The starting design was a 76-residue helical minibinder modelled against the penicillinase repressor from Eubacteriales. All the structures described here were computed, and every gain or loss in binding was a prediction, not a measurement.

Target sequence: MNSYYGLSEIEYELMQLFWQSDKELFFAEIVRYCNEQKGHDWAQTTIHTYLSRLIQKNVLTSSRKGYKRSYKAKVSEDELSGIWANKFIETSYENSVTKFLVSFTKKTKLSKEEIDHLHQFLDEQLPNDDSSI

Starting binder sequence: SPASNATPAERAEAQRIVRRIIRIIERMLRENPNPSPLEKARLRVMVDILIIIVERLDLDPALLTELDRLREEINQ

Predicted complex (target, then binder):
């Protein structure tokens, strides 16, 4: 289940490392975080796969630093939240926020149940692409 | 706004809905000042969706100030 801006729980955990870091990180530092600090005991190939997925999702970037590769967040968590909110609106209503809100307001009673309706609606529209990794 | 086809009555209703959601979020944060990472992530996205709605429908700009404050509070 992708519950964090389109990221899995594992992907979100890894991005927290990069968002909290003051510097770019080398692969060995990332392996230490995952296996020593978080206690995951993952193979290095597994960690490399996660990093590659984050790069493919445009949330992480890498660059060559001599003979090693360093990694850093490409976007902040706030930026990612905004990107995901835009994607949610565009995917759900094809650039017609006006039609969405007008349709929503015409069909709903704004009562004590509004929280449940809004939560259910947003949960149904947010991508839920949860993977085993 | 030429991008909006909402009538003044529809905009007023949308503004009331957004205001109600803001008050709900404020209550949730008051009752649970330390939400889980998952709860925070969902609240951030909801606030950002509301910001987009307020901007696209040209609703009361004071709502943007309230939403920005909520975003800052969630990020703490």
């Amino acid at each position: 289940m992708n519950s964090y801006y389109g990221l899995s729980e594992i992907e979100y955990e890894l991005m927290q490392l990069f968002w909290q870091s003051d510097k770019e990180l080398f692969f060995a530092e990332i392996v230490r975080y995952c296996n020593e600090q978080k206690g995951h005991d993952w193979a290095q190939t597994t960690i490399h796969t996660y990093l590659s997925r984050l790069i493919q999702k445009n949330v992480l970037t890498s660059s060559r630093k001599g003979y090693k590769r360093s990694y850093k967040a490409k976007v902040s968590e706030d930026e990612l939240s905004g990107i995901w909110a835009n994607k949610f609106i565009e995917t759900s209503y094809e650039n017609s926020v006006t039609k969405f809100l007008v349709s929503f307001t015409k069909k709903t009673k704004l009562s004590k149940e509004e929280i449940d309706h809004l939560h259910q609606f947003l949960d149904e529209q947010l991508p839920n692409d949860d993977s085993s990794i | 706004s030429p991008a909006s086809n909402a009538t003044p009555a529809e905009r007023a209703e949308a503004q009331r809905i957004v205001r109600r959601i803001i008050r709900i979020i404020e209550r949730m944060l008051r009752e649970n000042p330390n939400p889980s990472p998952l709860e925070k992530a969902r609240l951030r996205v909801m606030v950002d969706i509301l910001i987009i709605i307020v901007e696209r429908l040209d609703l009361d700009p004071a709502l943007l100030t309230e939403l920005d404050r909520l975003r800052e509070e969630i990020n703490q």

The binder made most of its contacts through its second helix. Near the start of that helix, Leu38 and Ala41 lay against the target's N-terminal loop. Further along, Arg42, Arg44 and Asp48 made polar contacts, while Val45, Met46, Ile49, Ile52 and Ile53 met a largely nonpolar surface that included the target's Ala85, Phe88, Ile89, Val97, Leu101 and Leu122. The binder's first helix touched target Thr105 and Ile115, and its third offered a hydrogen bond to target Asp78. Each variant was made from the running best, initially this design, and compared with it.

The first variant was Arg44→Phe, in the binder's second helix. The arginine had formed a salt bridge with target Glu77 and a hydrogen bond with Tyr5, while its backbone bonded to Ser81. The predicted effect was negative, and the binder could no longer be placed reliably. Phenylalanine has neither a charge nor a side-chain hydrogen-bond donor, so it probably left Glu77 and Tyr5 without a suitable partner.

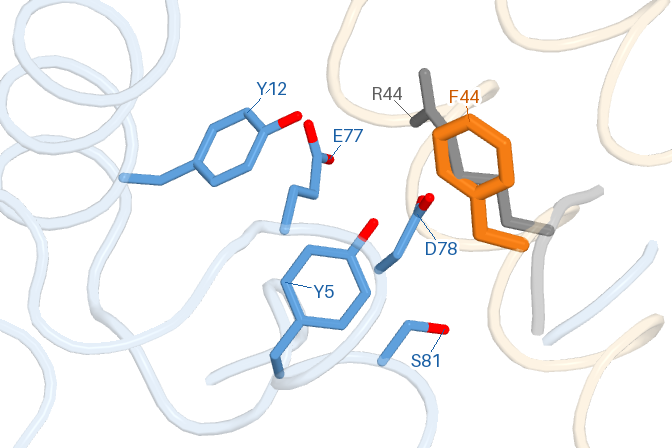
Arg44→Phe near target Tyr5, Glu77 and Ser81, with the old side chain in gray, the new one in orange and target residues in blue. Only one of the repeated predictions is pictured each time, with dashes for its possible hydrogen bonds; the text follows the consensus of the predictions, so the two can differ.

Ala3→Thr and Arg42→Tyr came together. Ala3, in the binder's N-terminal loop, had no lasting contact, whereas Arg42 made a salt bridge with target Asp123. The predicted effect was neutral, and the starting design stayed. Thr3 also found no steady partner, but Tyr42 lay against target His119 and Leu122, and binder Met46 reached Phe104. The new packing may have made up for the lost charge pair.

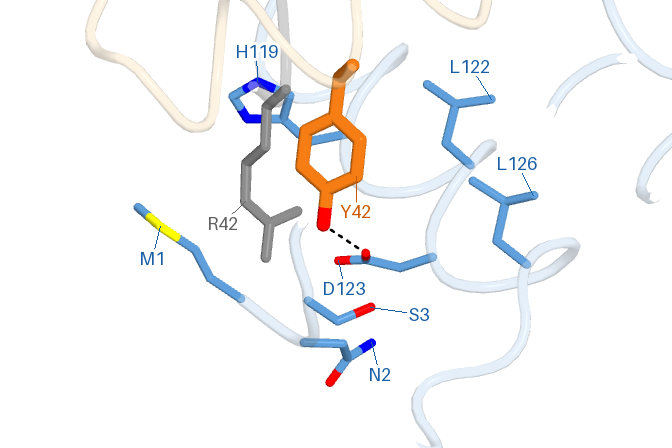
Arg42→Tyr beside target His119, Leu122 and Asp123.

Ala41→Trp put the largest side chain where a methyl group on the second helix had rested against target Tyr5. This had a negative predicted effect and left the binding mode uncertain. The helix probably ran too close to the target's N-terminal loop to admit an indole ring.

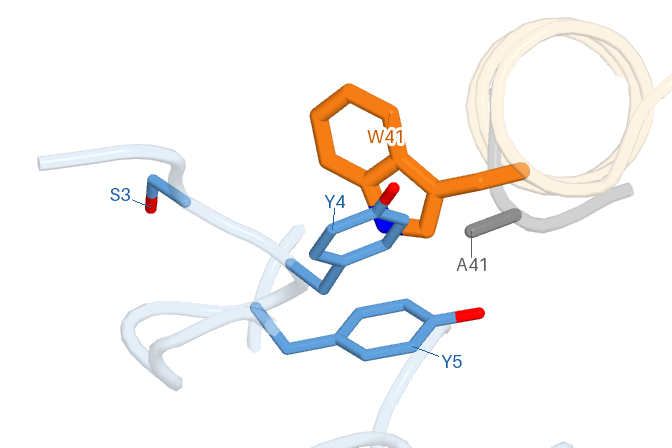
Ala41→Trp beside target Ser3, Tyr4 and Tyr5.

Another variant combined Glu10→Tyr with Ile52→Phe. Glu10, on the first helix, had no regular partner, while Ile52, on the second, sat against target Ala85, Asn86 and Ile89. Together they had a negative predicted effect, with no dependable model of the complex. Crowding by the ring at position 52 was plausible, but the two replacements could not be separated.

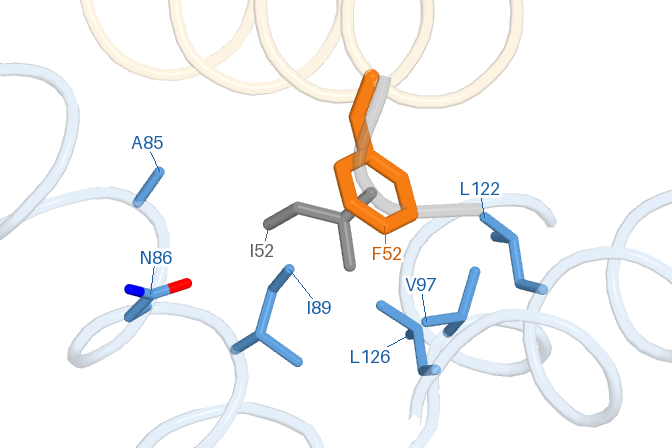
Ile52→Phe near target Ala85, Asn86 and Ile89.

Pro37→Glu changed a residue at the start of the second helix that only grazed target Tyr4 and Tyr12. The predicted effect proved negative, and no clear docking arrangement emerged. Such faint contacts did not explain the result. Proline often suits the first turn of a helix, so its contribution may have been to the binder's own shape.

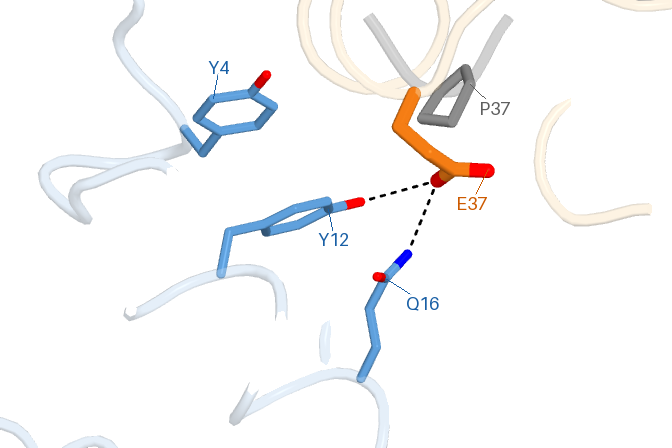
Pro37→Glu near target Tyr4, Tyr12 and Gln16.

Ile53→Met and Arg56→Met altered the far end of the second helix, where both original residues touched target Val97 and Ile53 also touched Leu101. For this pair the predicted effect was negative, and the binder's position became doubtful. Two flexible methionines may have fitted the patch less well, although either replacement could have been responsible.

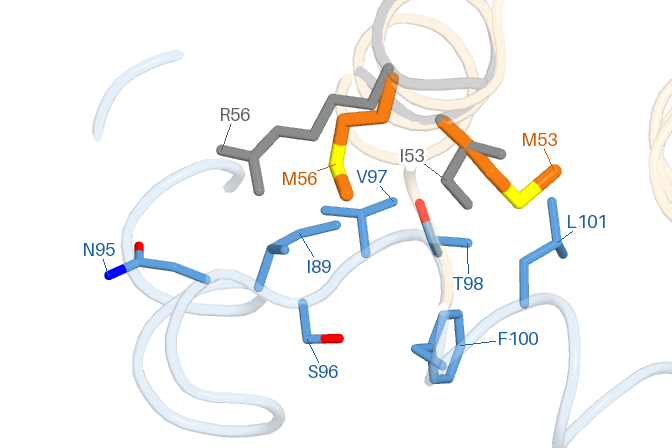
Ile53→Met and Arg56→Met near target Val97 and Leu101, with the variant laid onto the earlier design's pose.

Ile52→Thr kept a branched side chain against target Ala85, Asn86 and Ile89, but made it shorter and more polar. Its predicted effect was negative, without a trustworthy placement. Because this replacement stood alone, it suggested that the site benefited from isoleucine's nonpolar bulk.

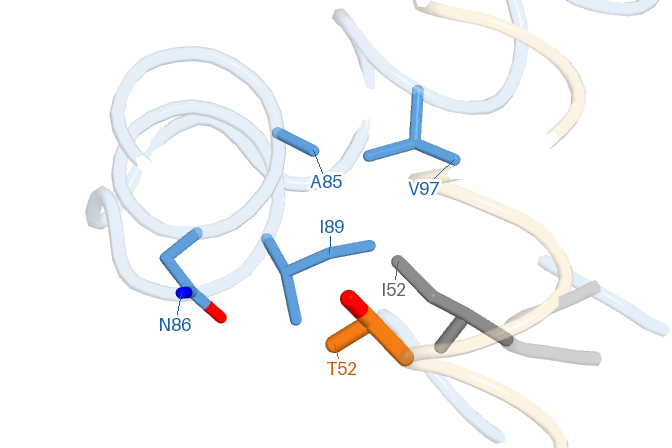
Ile52→Thr beside target Ala85, Asn86 and Ile89.

Met46→Gln was paired with Ile52→Val. On the second helix, Met46 had leaned on target Leu122, and Ile52 on the patch around Ala85. The predicted effect came out negative, and the complex was poorly defined. A polar amide beside leucine and a side chain one carbon smaller could each have weakened the packing.

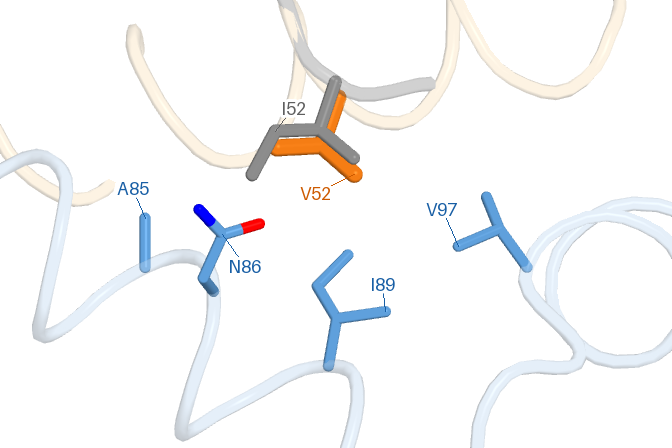
Ile52→Val beside target Ala85, Asn86 and Ile89, with the variant laid onto the earlier design's pose.

Arg56→Phe exchanged a long, charged side chain lying against target Val97 for an aromatic ring. A negative predicted effect followed, with no convincing bound arrangement. Although valine is nonpolar, the target also has Asn86, Glu90 and Asn95 nearby, and these surroundings probably suited arginine better.

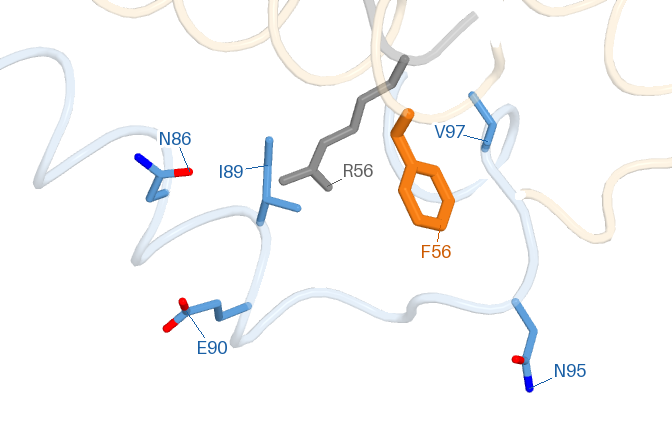
Arg56→Phe among target Asn86, Glu90, Asn95 and Val97.

Val45→Tyr enlarged a residue in the middle of the second helix that touched target Tyr5 and Ala85. Here the predicted effect was negative, and the model gave no firm location for the binder. The likeliest reading was that a space fitting valine could not hold a phenol ring.

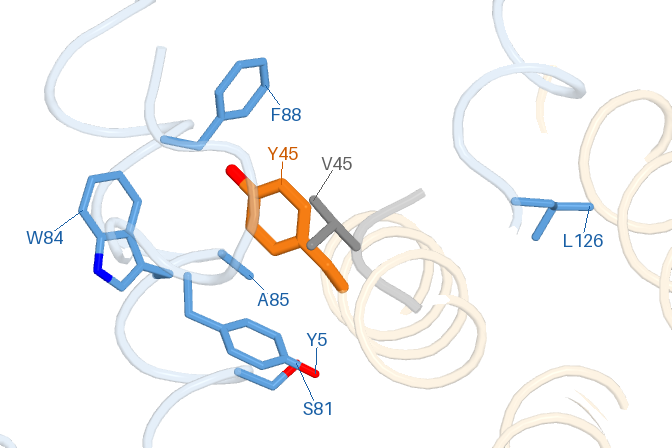
Val45→Tyr among target Tyr5, Trp84, Ala85 and Phe88.

Arg44→Val and Ile52→Leu changed both the binder's partner for target Glu77 and Tyr5 and its contact with Ala85, Asn86 and Ile89. Their joint predicted effect was negative, again with an unresolved binding mode. Losing the arginine's polar contacts could have been enough, so this variant said little about leucine itself.

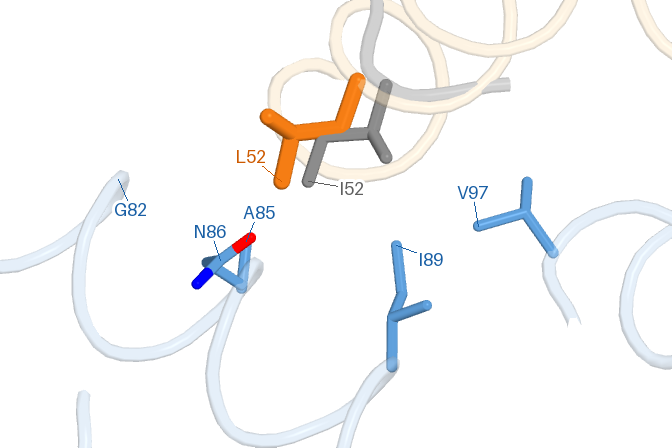
Ile52→Leu near target Ala85, Asn86 and Ile89.

Ala3→Asp added a negative charge to the binder's N-terminal loop, where alanine had made no steady contact. The predicted effect was strongly positive, and this variant became the running best. Asp3 lay against target Ser96 and Val97, hydrogen-bonding to Ser96 and Thr98 and to the backbone of Val97 and Thr98. Elsewhere, binder Ile24 gained contact with Glu114, Ile49 with Phe100, and Arg56 bonded to the backbone of Asn95. Target Val97 begins a helix, where exposed backbone NH groups welcome a carboxylate. The aspartate probably capped that helix and helped settle the wider interface.

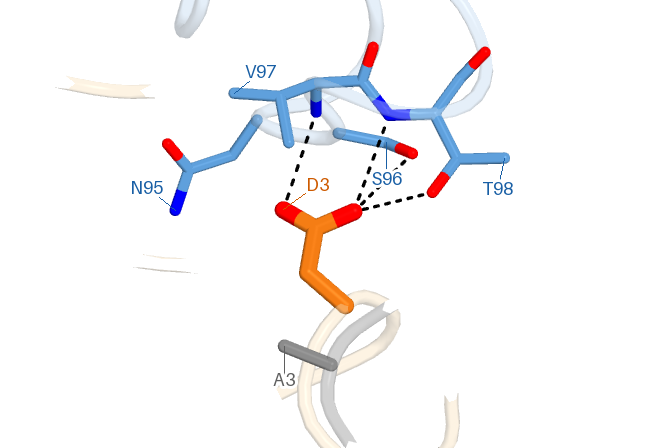
Ala3→Asp beside target Ser96, Val97 and Thr98.

With Asp3 in place, Arg44→Tyr revisited the residue that bridged to target Glu77 and hydrogen-bonded to Tyr5. The predicted effect was negative. Tyr44 packed against target Tyr5, Asp78 and Ser81 and kept the backbone bond to Ser81, but the salt bridge and the bond to Tyr5 were gone. Binder Val45 also lost its contacts with Ser81 and Trp84, and Met46 its contact with Phe100. As with phenylalanine, a ring seemed a poor substitute for a positive charge beside acidic residues.

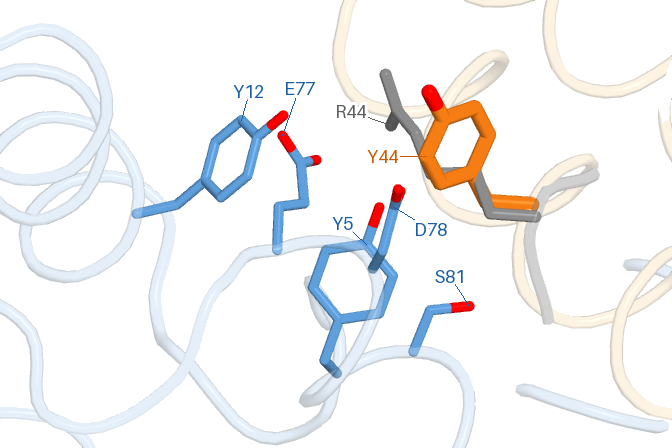
Arg44→Tyr near target Tyr5, Glu77, Asp78 and Ser81.

Glu39→Met changed a residue early in the second helix that only brushed target His119. Its predicted effect was positive, so Met39 joined Asp3 in the running best. The methionine packed against His119, and binder Arg42 gained contact with target Leu122. A flexible, uncharged chain probably lay against the histidine ring more readily than a carboxylate that favored water.

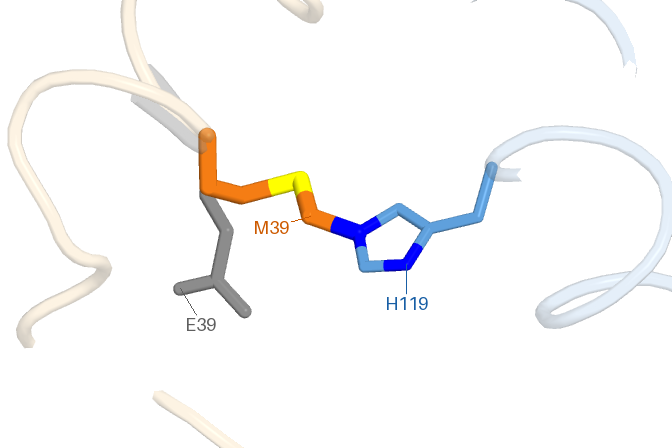
Glu39→Met beside target His119.

Arg42→Gln shortened and neutralized a side chain that now touched target Leu122 and formed a salt bridge with Asp123. The change was negative in its predicted effect. Gln42 kept the Leu122 contact and hydrogen-bonded to His119, but the salt bridge disappeared, as did binder Met39's packing on His119 and Arg27's on Ile115. Since tyrosine had been tolerated here in an earlier pair, charge was unlikely to be the whole explanation. Glutamine may have offered neither arginine's charge nor tyrosine's broad packing surface.

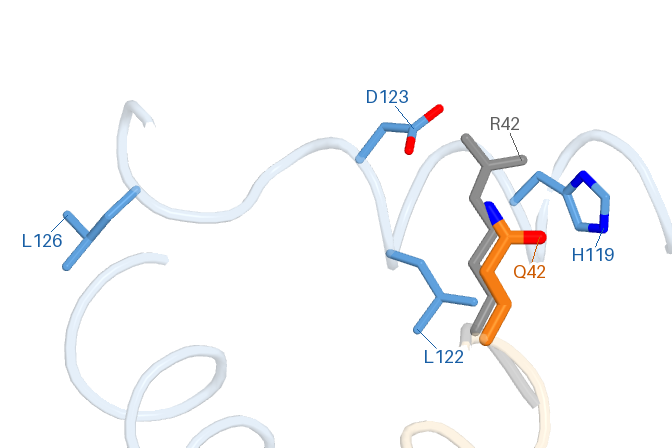
Arg42→Gln near target His119, Leu122 and Asp123.

Asp3→Tyr was combined with Ile53→Thr. The aspartate had hydrogen-bonded to the target's Ser96–Thr98 stretch, and the isoleucine had touched Val97, Phe100 and Leu101. The predicted effect was about neutral, and neither replacement was carried forward. Tyr3 had no stable contact, and Thr53 kept Val97 and Leu101 but lost Phe100, while binder Ile49 and Ile52 both gained contact with target Ile89. Given the earlier gain from Asp3, these contacts did not readily explain the outcome. Repacking may have compensated, and the cap was evidently dispensable in this combination.

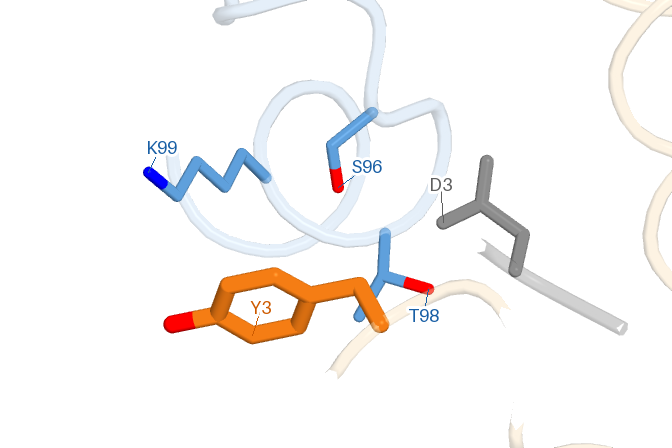
Asp3→Tyr near target Ser96, Thr98 and Lys99, with the old binder laid onto the new pose.

Ile52→Ser placed a small hydroxyl-bearing side chain where, in the running best, isoleucine touched target Ala85 and Asn86. The predicted effect was strongly negative, and the binder had no reliable placement. Like threonine, serine probably took away nonpolar packing that helped seat the second helix.

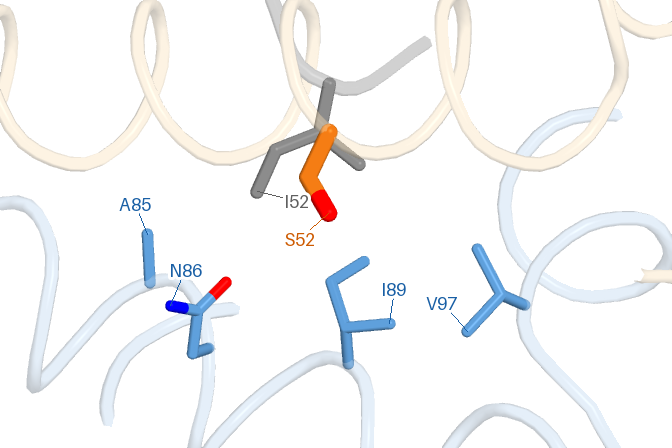
Ile52→Ser near target Ala85, Asn86 and Ile89.

Ile53→Trp greatly enlarged the binder residue facing target Val97, Phe100 and Leu101. This produced a large negative predicted effect. Trp53 touched Val97 and Phe100 but not Leu101. Binder Asp3 lost its hold on Ser96, and Ile17 moved from Leu101 to Phe104, while Glu13 gained target Thr105 and Ile52 gained Ile89. The bulky ring probably pushed neighboring parts out of position, consistent with the smaller threonine having been tolerated in a pair.

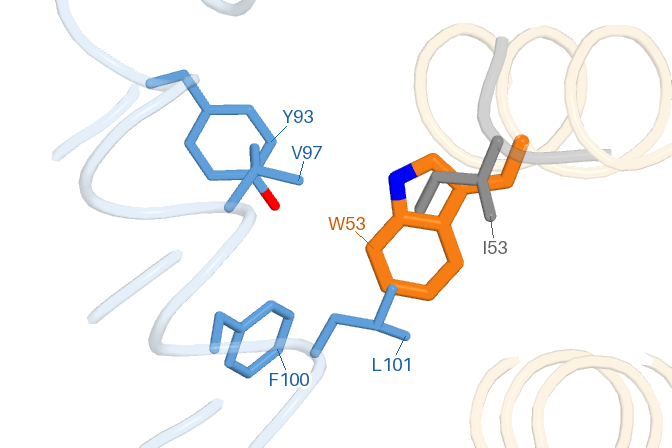
Ile53→Trp among target Tyr93, Val97, Phe100 and Leu101.

Ile21→Glu and Met46→Phe were made together. Ile21, on the first helix, had touched target Phe104, while Met46, on the second, had touched Phe100, Leu118 and Leu122. The predicted effect was positive, and both replacements entered the running best. Glu21 still lay against Phe104. Phe46 gave up Phe100 but packed against Phe104, Leu118, Phe121 and Leu122. An aromatic ring plausibly filled this hydrophobic pocket better, although no variant isolated its contribution from that of Glu21.

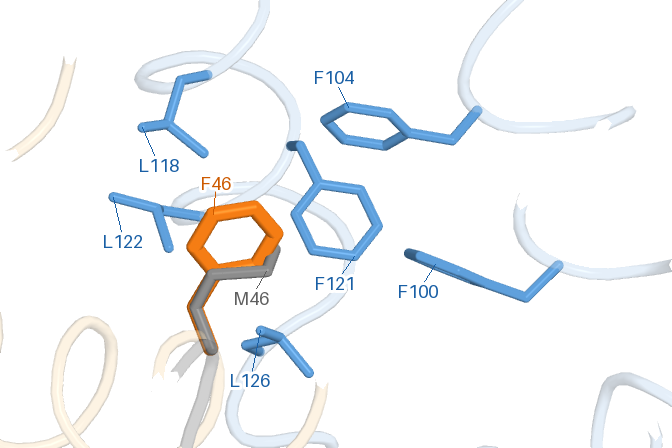
Met46→Phe among target Phe100, Phe104, Leu118, Phe121 and Leu122.

That variant was the best overall, carrying Ala3→Asp, Ile21→Glu, Glu39→Met and Met46→Phe. Its interface was modelled with confidence, and its predicted binding was far better than that of the starting design.

Final binder sequence: SPDSNATPAERAEAQRIVRREIRIIERMLRENPNPSPLMKARLRVFVDILIIIVERLDLDPALLTELDRLREEINQ

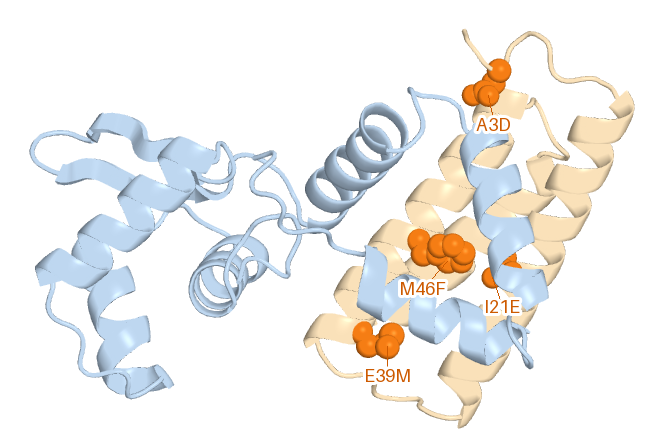
The whole final complex, with the target in pale blue, the binder in pale orange and the side chains that differ from the start as orange spheres.

The predictions favored a binder whose second helix presented a closely fitted nonpolar face to this target. That meant a small residue at binder position 41 against target Tyr4 and Tyr5, a compact valine at 45, and isoleucines at 49, 52 and 53 along the surface from Ala85 to Leu101. Extra bulk was welcome at position 46, where phenylalanine, introduced together with Glu21, reached target Phe104, Leu118, Phe121 and Leu122. Methionine was favored over glutamate at 39, although its contact with His119 was not a steady feature of the final model. Ile17, Ile24 and Met28 on the first helix extended the packing.

Around that face, the predictions favored specific polar partners: binder Arg44 for target Glu77 and Tyr5, Arg42 for Asp123, and Arg56 for Asn86 and Asn95. Asp48, never varied, held target Ser81 and Gly82. Aspartate at position 3, bonding to the Ser96–Thr98 stretch, gave the largest single predicted gain, though one paired variant did about as well without it. The changes to avoid, by these predictions, were large rings at 41, 45 and 53, small polar side chains at 52, aromatic substitutes for Arg44 or Arg56, glutamine at 42, and glutamate in place of Pro37.